# Side-chain swaps in a minibinder against a bacterial phosphoribohydrolase

A methionine, with its flexible, sulfur-bearing side chain, sits among the nonpolar and charged residues of a largely helical site on bacterial cytokinin riboside 5'-monophosphate phosphoribohydrolase. This enzyme is the target for a 69-residue minibinder.

Target sequence: MQSNSPQHDQTNTNDLLAYEDVNFLRREELRGARLELEFTKADLGMRDHGILSTVVVFGSARFKEDHPYYQQAQELGRIVSERGGALNPTNGTHHNVICTGGGPGIMEAANRGAHEAGAKNIGLNIVLPHEQHINPYVTPGLSFQFQYFALRKMHFAMRANALVAFPGGFGTLDELFDILTLKQTGKASGMPIILLGKGFWENLINFDILIEHGTISPKDVAHFIIVDTPEEAWQVMVDHGLQTSLPTKAV

Starting binder: MTLKEKVKADLEEVSERNGGKLTILEFFRVFTTHLRRAIPSGDYDDEELSNEVYQKIPMDLWFEFIFSQ

Predicted structure:
Amino acid sequence: MQSNSPQHDQTNTNDLLAYEDVNFLRREELRGARLELEFTKADLGMRDHGILSTVVVFGSARFKEDHPYYQQAQELGRIVSERGGALNPTNGTHHNVICTGGGPGIMEAANRGAHEAGAKNIGLNIVLPHEQHINPYVTPGLSFQFQYFALRKMHFAMRANALVAFPGGFGTLDELFDILTLKQTGKASGMPIILLGKGFWENLINFDILIEHGTISPKDVAHFIIVDTPEEAWQVMVDHGLQTSLPTKAV
Amino acid sequence: MTLKEKVKADLEEVSERNGGKLTILEFFRVFTTHLRRAIPSGDYDDEELSNEVYQKIPMDLWFEFIFSQ
């Protein structure tokens, strides 16, 4: 017990355990430890909530509530949540949980649809100097902050049973092309990539040129399916063998 | 040898010891070791230590060694 006269400085970090010392953890020498912590925090958080698998939704941050694509993303979030096993877990595990970047627009809409259906849903947020908005529909405890884009992308991919891309900008395209490379190499085979919005996607990507030049095969194109409605997107997931575990009653 | 080549070689060595498998913990421990060495020693130029290098290399190798399992 120090006396009232000591000049003990509560900011003296040498009295703290290393993991309690934020200034120590921020040193450049500790960057590798911070990478491991950032990955592990999201991984354990999802495990603690019983998240077994996800359906990842990407799209523009700019669409507002009255835009048709926002409304379709919201409906998709509801459909996947109601039918995919997020609402009524088997033995405490939730299947096909809606997962987004946690931002506005399409991401918000998908999270909102899941939330309004009563389902857990996930936001994998990126920390930017002037962009701190997490949409209000992400489940408390399933909103994770990432400093490192690579770690965020790992968490998008590792539990995904399907990916749905709405129209969007470079961020949406960046995520799409990362996963296209994985599908071409066979490393993510069996996970459908669903492009919602035929007018946008058919004018953006000419798959016939890729086949003509021999850079992909016709079989590779079967993994990239363009649809116009949330019901079509759901049907593609079912047709690709999406595991939809519904709770069973005790016999 | 570039940072990526050094990390990849170590990941291959760990994977071989484990019968061709690599856990996510082992992945990050190898990476953490090289990042810690690179920053204090100055063995790599500033471009290799950029946020893009720290993000691109982990992403590429994670897909190669972890996601493909």
């Amino acid at each position: 017990m120090q006396s009232n006269s000591p000049q003990h400085d509560q900011t003296n970090t040498n009295d703290l355990l290393a993991y309690e010392d934020v200034n120590f953890l921020r040193r450049e020498e500790l960057r590798g430890a911070r990478l491991e912590l950032e990955f592990t925090k999201a991984d354990l958080g999802m495990r603690d909530h019983g998240i077994l698998s996800t359906v990842v939704v990407f799209g523009s941050a700019r669409f507002k509530e009255d835009h048709p694509y926002y409304q379709q993303a919201q409906e998709l979030g509801r459909i996947v949540s109601e039918r995919g096993g997020a609402l009524n877990p088997t033995n405490g595990t939730h299947h096909n949980v809606i997962c987004t970047g946690g931002g506005p627009g399409i991401m918000e809409a998908a999270n909102r649809g899941a939330h309004e259906a009563g389902a857990k849903n996930i936001g994998l947020n990126i920390v930017l100097p002037h962009e701190q908005h997490i949409n209000p529909y992400v489940t408390p405890g399933l909103s994770f902050q990432f400093q490192y884009f690579a770690l965020r992308k790992m968490h998008f991919a590792m539990r995904a049973n399907a990916l749905v891309a709405f129209p969007g900008g470079f961020g949406t395209l960046d995520e799409l092309f990362d996963i296209l490379t994985l599908k071409q190499t066979g490393k993510a085979s069996g996970m459908p990539i669903i492009l919602l919005g035929k007018g946008f996607w058919e004018n953006l990507i000419n798959f016939d040129i890729l086949i003509e030049h021999g850079t992909i095969s016709p079989k590779d194109v079967a993994h990239f399916i363009i649809v116009d409605t949330p019901e079509e997107a759901w049907q593609v997931m079912v047709d690709h063998g999406l595991q939809t575990s519904l709770p069973t009653k005790a016999v | 040898m570039t940072l990526k080549e050094k990390v990849k070689a170590d990941l291959e060595e760990v994977s071989e010891r484990n019968g061709g498998k690599l856990t996510i913990l082992e992945f990050f421990r190898v990476f953490t070791t090289h990042l810690r060495r690179a920053i204090p020693s100055g063995d790599y130029d500033d471009e290799e230590l950029s946020n893009e290098v720290y993000q691109k290399i982990p992403m590429d190798l994670w897909f190669e060694f972890i996601f493909s399992q």

No experiment backs the structures or binding outcomes here; all are computed predictions. Each candidate makes its swaps in the binder and is compared with the working design, the highest-ranked sequence up to that point.

## W62K and F67I

What is the call on W62K with F67I: keep, cut, or indifferent?

Prediction: Cut; computed binding worsens. The binder's third helix trades aromatic rings for a charged lysine and a smaller, branched isoleucine. Neither the start nor this candidate docks reliably, so contacts cannot explain the drop.

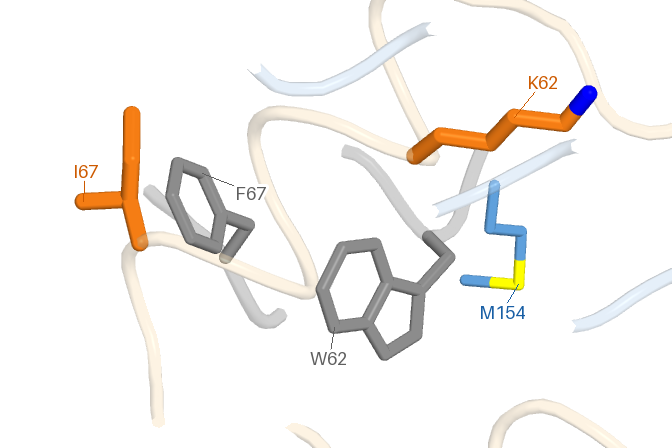
W62K and F67I near target M154, with the old binder laid onto the new pose; old side chains are gray, new ones orange and target residues blue. Each close-up shows one of several predicted models, with close polar atoms joined by dashes; the text counts only contacts that most of the models share.

## N51W and Q55A

Say we engineer N51W and Q55A into the binder. Gain, loss, or no real change?

Prediction: A loss in modelled binding. Two polar amides on helix 3 give way to a bulky ring and a methyl group. That may cost hydrogen bonds, but the binder's placement is too uncertain to tell.

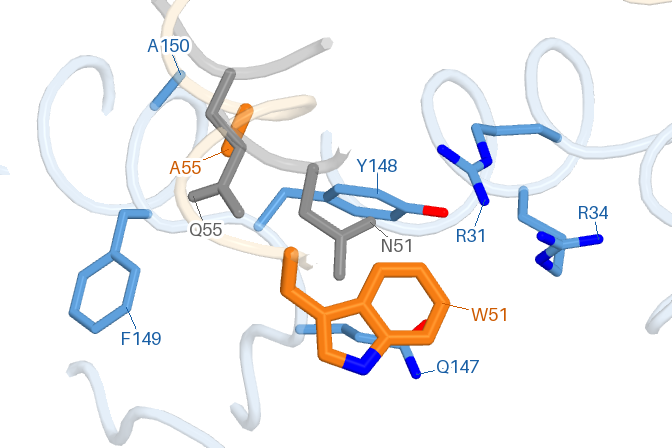
N51W and Q55A with target R31, R34 and Q147 through A150.

## N51K and Y54L

What do N51K and Y54L do to affinity for the target?

Prediction: They leave expected affinity about unchanged. Helix 3 gains a positive charge and exchanges an aromatic side chain for an aliphatic one, still without settling on the target. The start remains the working design.

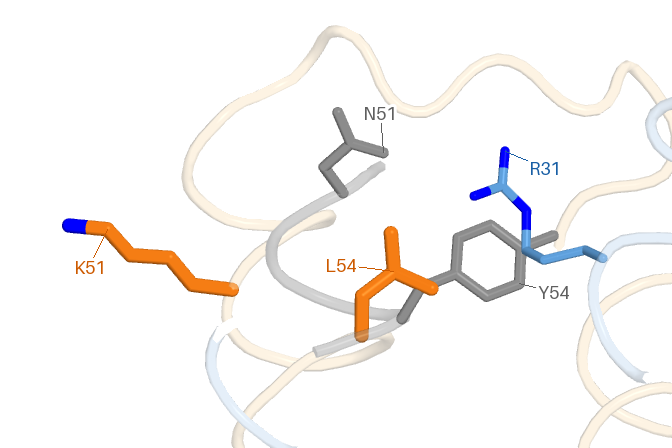
N51K and Y54L beside target R31.

## L35P

If L35P is made in the binder, does binding suffer?

Prediction: Yes, binding is expected to suffer. Proline lacks the backbone hydrogen that helical bonding needs, so it may distort helix 2. There is no dependable pose against which to check that inference.

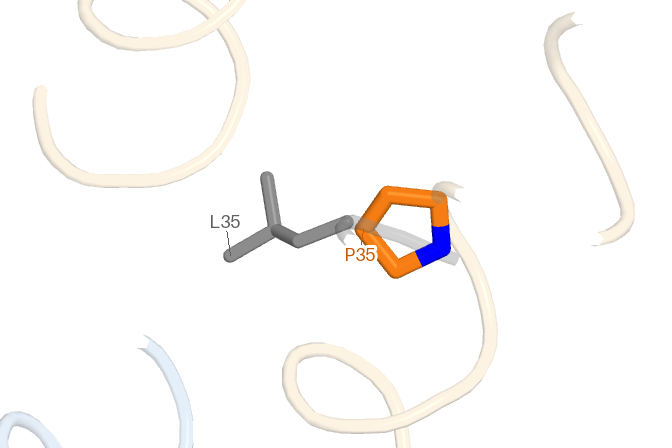
Binder L35P, with the old binder laid onto the new pose and no target residue near enough to draw.

## F28E

What impact does F28E have on binding strength?

Prediction: Computed binding strength decreases. A nonpolar ring on helix 2 becomes a carboxylate, which is costly to bury. The position may prefer a hydrophobic residue, though neither version gives trustworthy contacts.

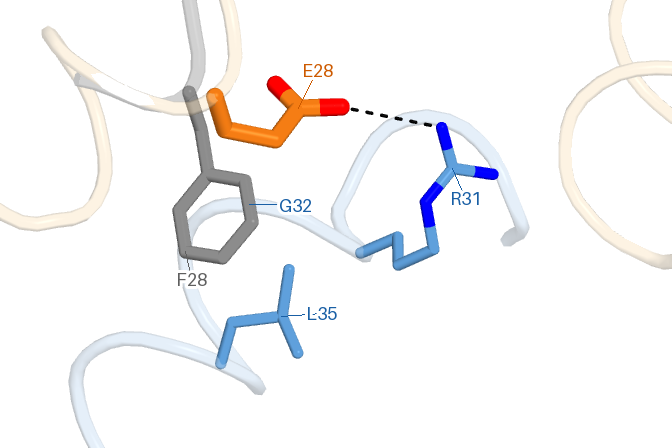
F28E near target R31, G32 and L35, with the old binder overlaid on the new pose.

## F28E and W62K

Keep, cut, or indifferent: what is the call on F28E with W62K?

Prediction: Cut; modelled binding worsens. Helices 2 and 3 each give up an aromatic residue for a charged one, plausibly weakening nonpolar packing. Placement on the target stays unresolved.

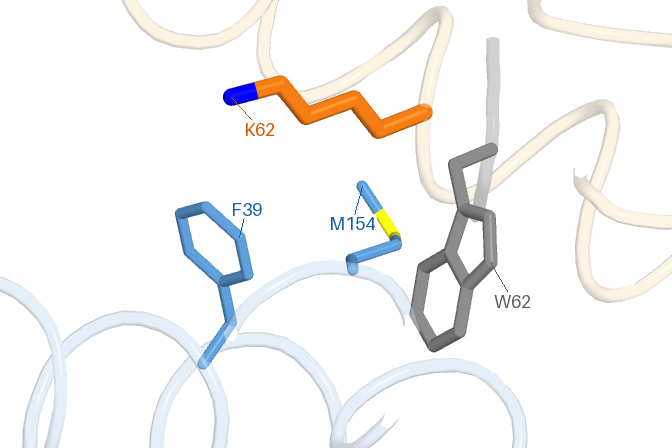
W62K near target F39 and M154, with the old binder overlaid on the new pose.

## W62V and F67L

Say we build in W62V and F67L. Gain, loss, or no real change?

Prediction: A loss in expected binding. Both helix 3 positions stay hydrophobic but shrink. Size or shape may matter here, although no reliable pose shows how, or which swap is responsible.

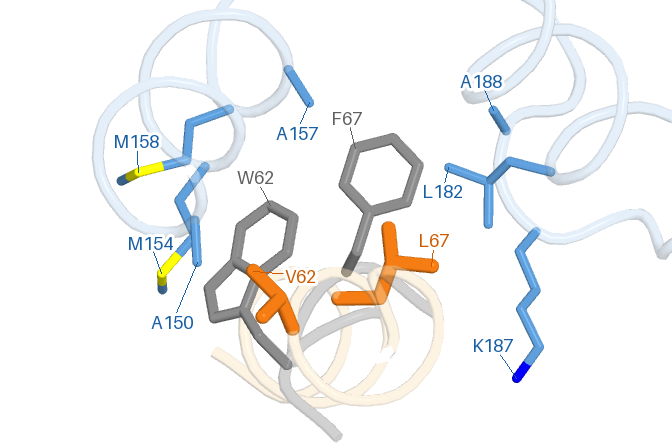
W62V and F67L with target A150, M154, A157, M158, L182, K187 and A188.

## P58L and W62F

What do P58L and W62F do to affinity?

Prediction: They raise predicted affinity. The binder now takes a well-defined position, with helix 3 against the target. Its L58 rests on target L35 and M154, while its F62 meets target F39 and M154.

Leucine and phenylalanine suit this nonpolar patch, and removing proline may also steady the helix. The swaps arrive together, so neither earns sole credit. Both enter the working design.

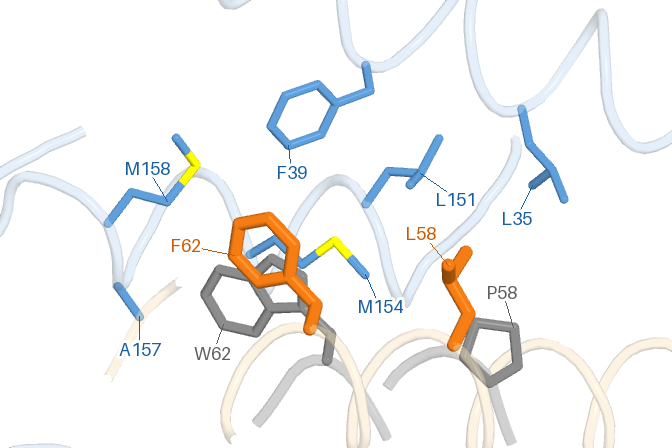
P58L and W62F among target L35, F39, L151, M154, A157 and M158.

## L49S

If L49S is made, does binding suffer?

Prediction: No, modelled binding holds about steady. L49, in a binder loop, makes a backbone hydrogen bond to target R31, whereas serine keeps no lasting contact. That bond appears dispensable in this setting. With nothing gained, the working design keeps leucine.

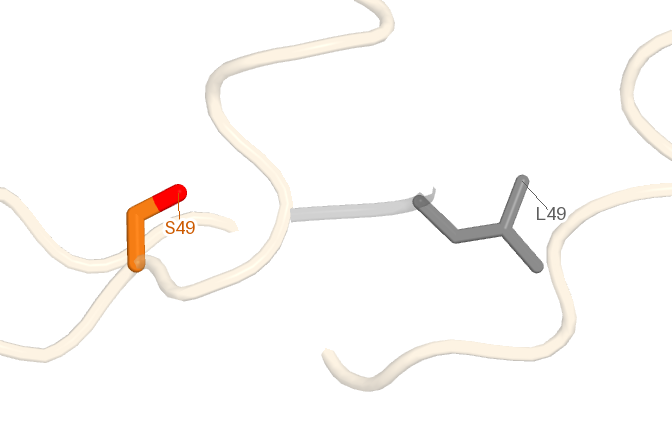
L49S, with the old binder laid onto the new pose and no target residue within drawing range.

## L35H and Q55V

How do binder swaps L35H and Q55V affect binding strength?

Prediction: Expected binding strength decreases. Beforehand, binder L35 on helix 2 leans on target R31. Binder Q55 on helix 3 lies against target Y148, F149 and A150, hydrogen bonding to the backbone of F149 and A150.

After the swaps, the binder no longer docks convincingly. Valine's side chain cannot make those bonds, and histidine is more polar than leucine, so either change could be responsible.

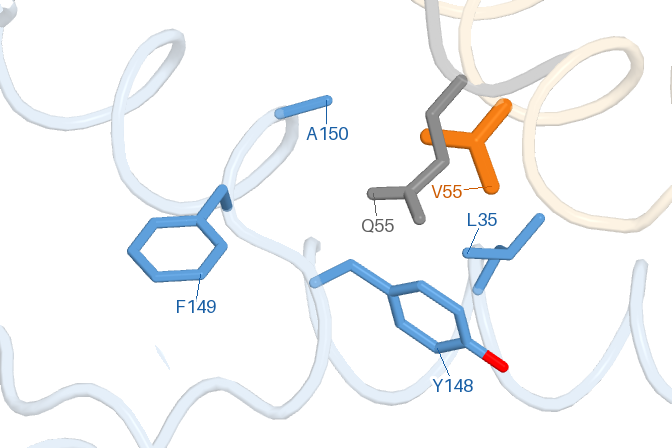
Q55V with target L35, Y148, F149 and A150.

## F67S

What is the call on F67S: keep, cut, or indifferent?

Prediction: Indifferent; computed binding is roughly flat. Near the end of helix 3, binder F67 covers target A157, M158, K187 and A188, while serine holds no steady contact. Binder I39 also loses target E28, binder L58 loses target M154, and binder K4 nears the like charge of target K187.

These changes all look unfavorable, so the contacts do not explain the level result. The working design retains F67.

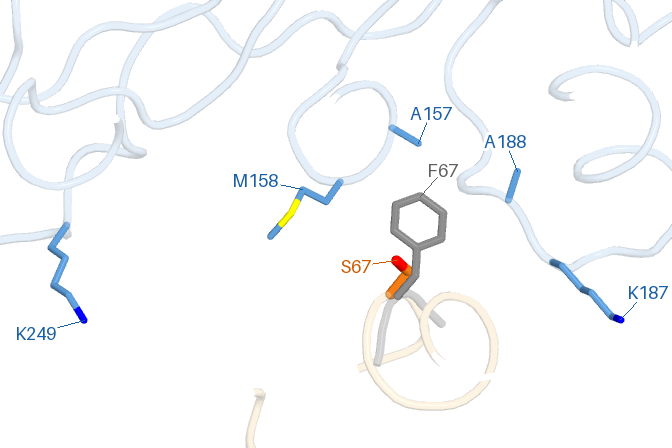
F67S with target A157, M158, K187, A188 and K249.

## A38V and F67I

Say we introduce A38V and F67I. Gain, loss, or no real change?

Prediction: A loss in computed binding. Binder position 38, on helix 2, has no lasting target contact as alanine or valine. Isoleucine at 67 retains only target M158 from the ring's former patch, and binder Y54 parts from target R31. Reduced packing may contribute, but serine's tolerance at 67 makes that an incomplete explanation, and A38V could act within the binder's fold.

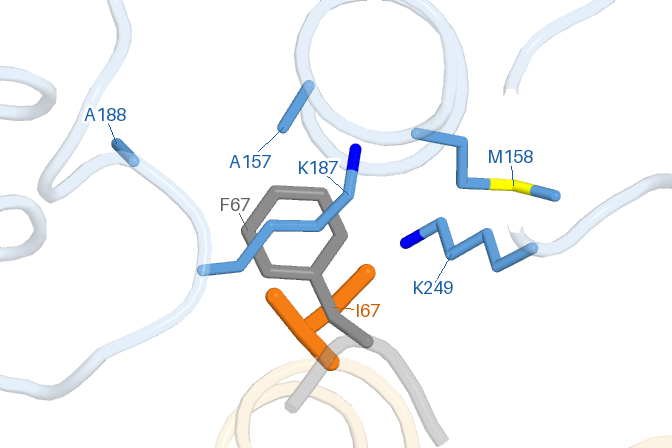
F67I with target A157, M158, K187, A188 and K249.

## F63R and F67Y

What do F63R and F67Y do to affinity?

Prediction: They lower modelled affinity. On helix 3, binder F63 sits against target A157 and L182; arginine meets T181 and L182 instead. Tyrosine at 67 keeps target A157 and M158 but exchanges K187 and A188 for L182.

New contacts from binder I39 to target R31 and binder M59 to target M154 do not make up the difference. Putting a charge and a hydroxyl on a largely nonpolar surface may be the cost.

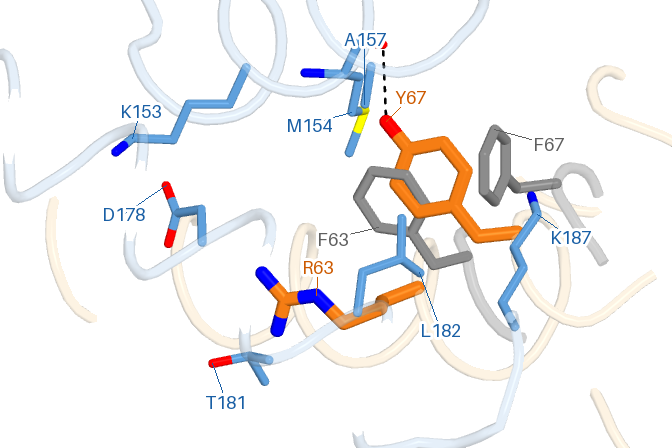
F63R and F67Y with target residues including A157, T181, L182 and K187.

## T32R and F62W

If T32R and F62W are made, does binding suffer?

Prediction: No, binding is expected to improve. On helix 2, binder T32 touches target G32. Arginine preserves that contact and has the reach and charge to form a salt bridge with target E36. Tryptophan, the starting residue at 62, stays on target M154 and trades F39 for M158.

Binder F28 also gains packing with target L35, and binder N51 hydrogen bonds to target R31. The charge pair and the broad ring against pliable methionines could each help. Both swaps carry forward.

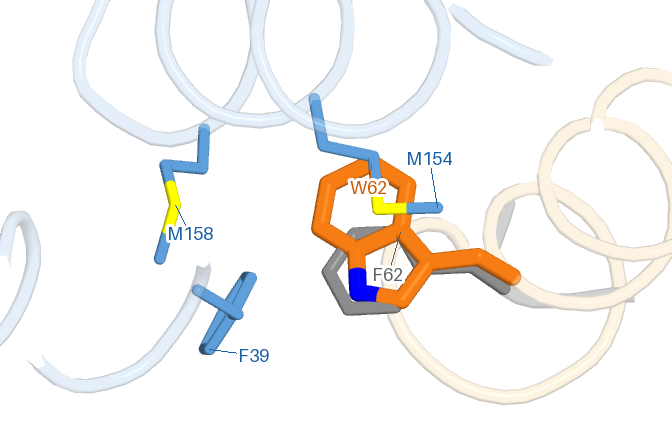
F62W with target F39, M154 and M158.

## F67I

What impact does F67I alone have on binding strength?

Prediction: Modelled binding strength decreases. Phenylalanine spans target A157, M158, K187 and A188, but isoleucine only grazes K187. Since serine loses this patch without penalty in an earlier working design, lost contact may not be the whole cause. Isoleucine's branching near the backbone may suit the helix poorly, or the ring may matter more in the present design.

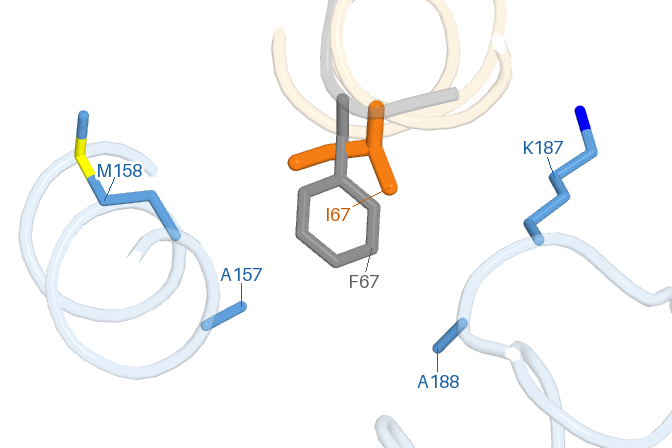
F67I with target A157, M158, K187 and A188.

## F67R

Keep, cut, or indifferent: what is the call on F67R?

Prediction: Cut; expected binding worsens. Arginine replaces the ring's packing with a hydrogen bond to the backbone of target A157, while binder F63 picks up target K187. Unlike small, neutral serine, arginine brings a bulky positive group toward a patch that already holds a lysine, which may outweigh the new bond.

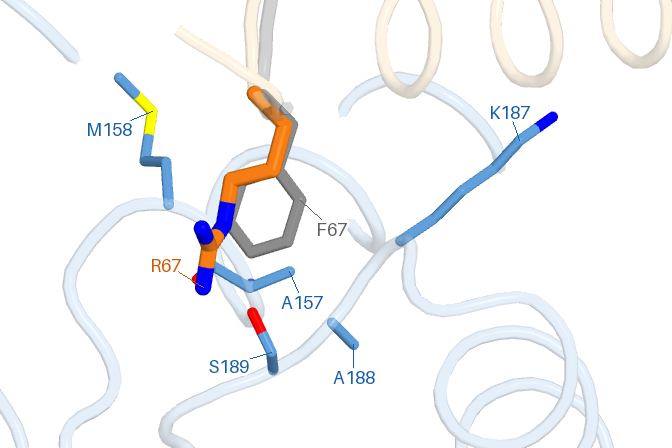
F67R with target A157, M158, K187, A188 and S189.

## M59L

Say we engineer M59L into the binder. Gain, loss, or no real change?

Prediction: A gain in modelled binding. Methionine at this helix 3 position contacts target A150 and K153. Leucine keeps both and adds target M154, while binder N51 comes against target Y148. The branched, less flexible leucine probably fits this nonpolar space more snugly. It joins the working design.

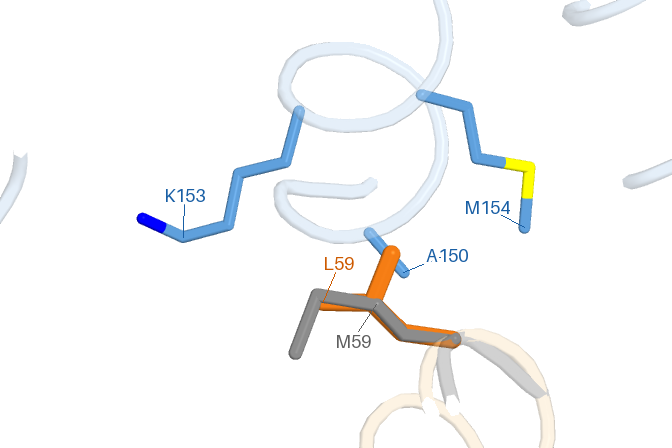
M59L with target A150, K153 and M154.

## P40E

What does P40E do to affinity for the target?

Prediction: It raises computed affinity. Proline at this helix 2 position has no steady target contact, and glutamate merely brushes target E29, a like charge. Elsewhere, binder I39 gains packing with target R31, and binder N51 leaves target Y148.

The direct contact does not explain the improvement. Replacing proline may let the helix seat neighboring I39 better. The swap is kept.

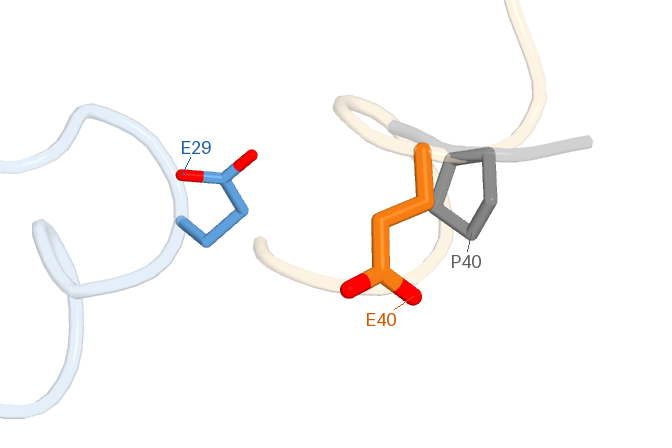
P40E beside target E29.

## What does this target want from a binder?

The best design overall differs from the start by T32R, P40E, P58L and M59L. It ranks far above the start, and its interface is confidently predicted.

Final binder: MTLKEKVKADLEEVSERNGGKLTILEFFRVFRTHLRRAIESGDYDDEELSNEVYQKILLDLWFEFIFSQ

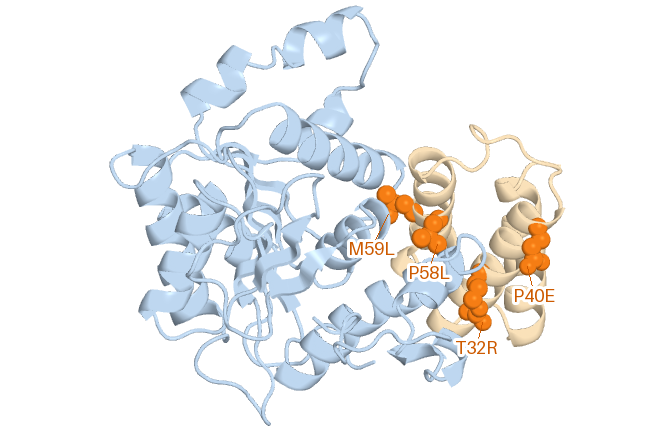
The whole final complex, with the target pale blue, the binder pale orange and side chains that differ from the start as orange spheres.

The predictions favor a hydrophobic face on helix 3, with binder L58, L59 and W62 gathered around target M154. Among these, only leucine at 59 has its benefit isolated by a single swap. Binder F63 extends the face to target A157 and L182, and binder F67 to target A157, M158, K187 and A188.

Helix 2 supplies more nonpolar packing. Binder I24, F28 and F31 cover the patch around target L35 and F39, while binder L35 and I39 lie against target R31, joined by Y54 from helix 3. The favored polar residues have specific partners: glutamine at binder 55 bonds to the backbone of target F149 and A150, and arginine at binder 32 pairs with target E36.

In the binder, the predictions disfavor proline at 35 and 40, and possibly at 58, as well as glutamate at 28 and isoleucine or arginine at 67, although serine at 67 is tolerated in one setting. Paired swaps suggest, less firmly, avoiding positive charge at 62 or 63, a small side chain at 62, and loss of the glutamine at 55.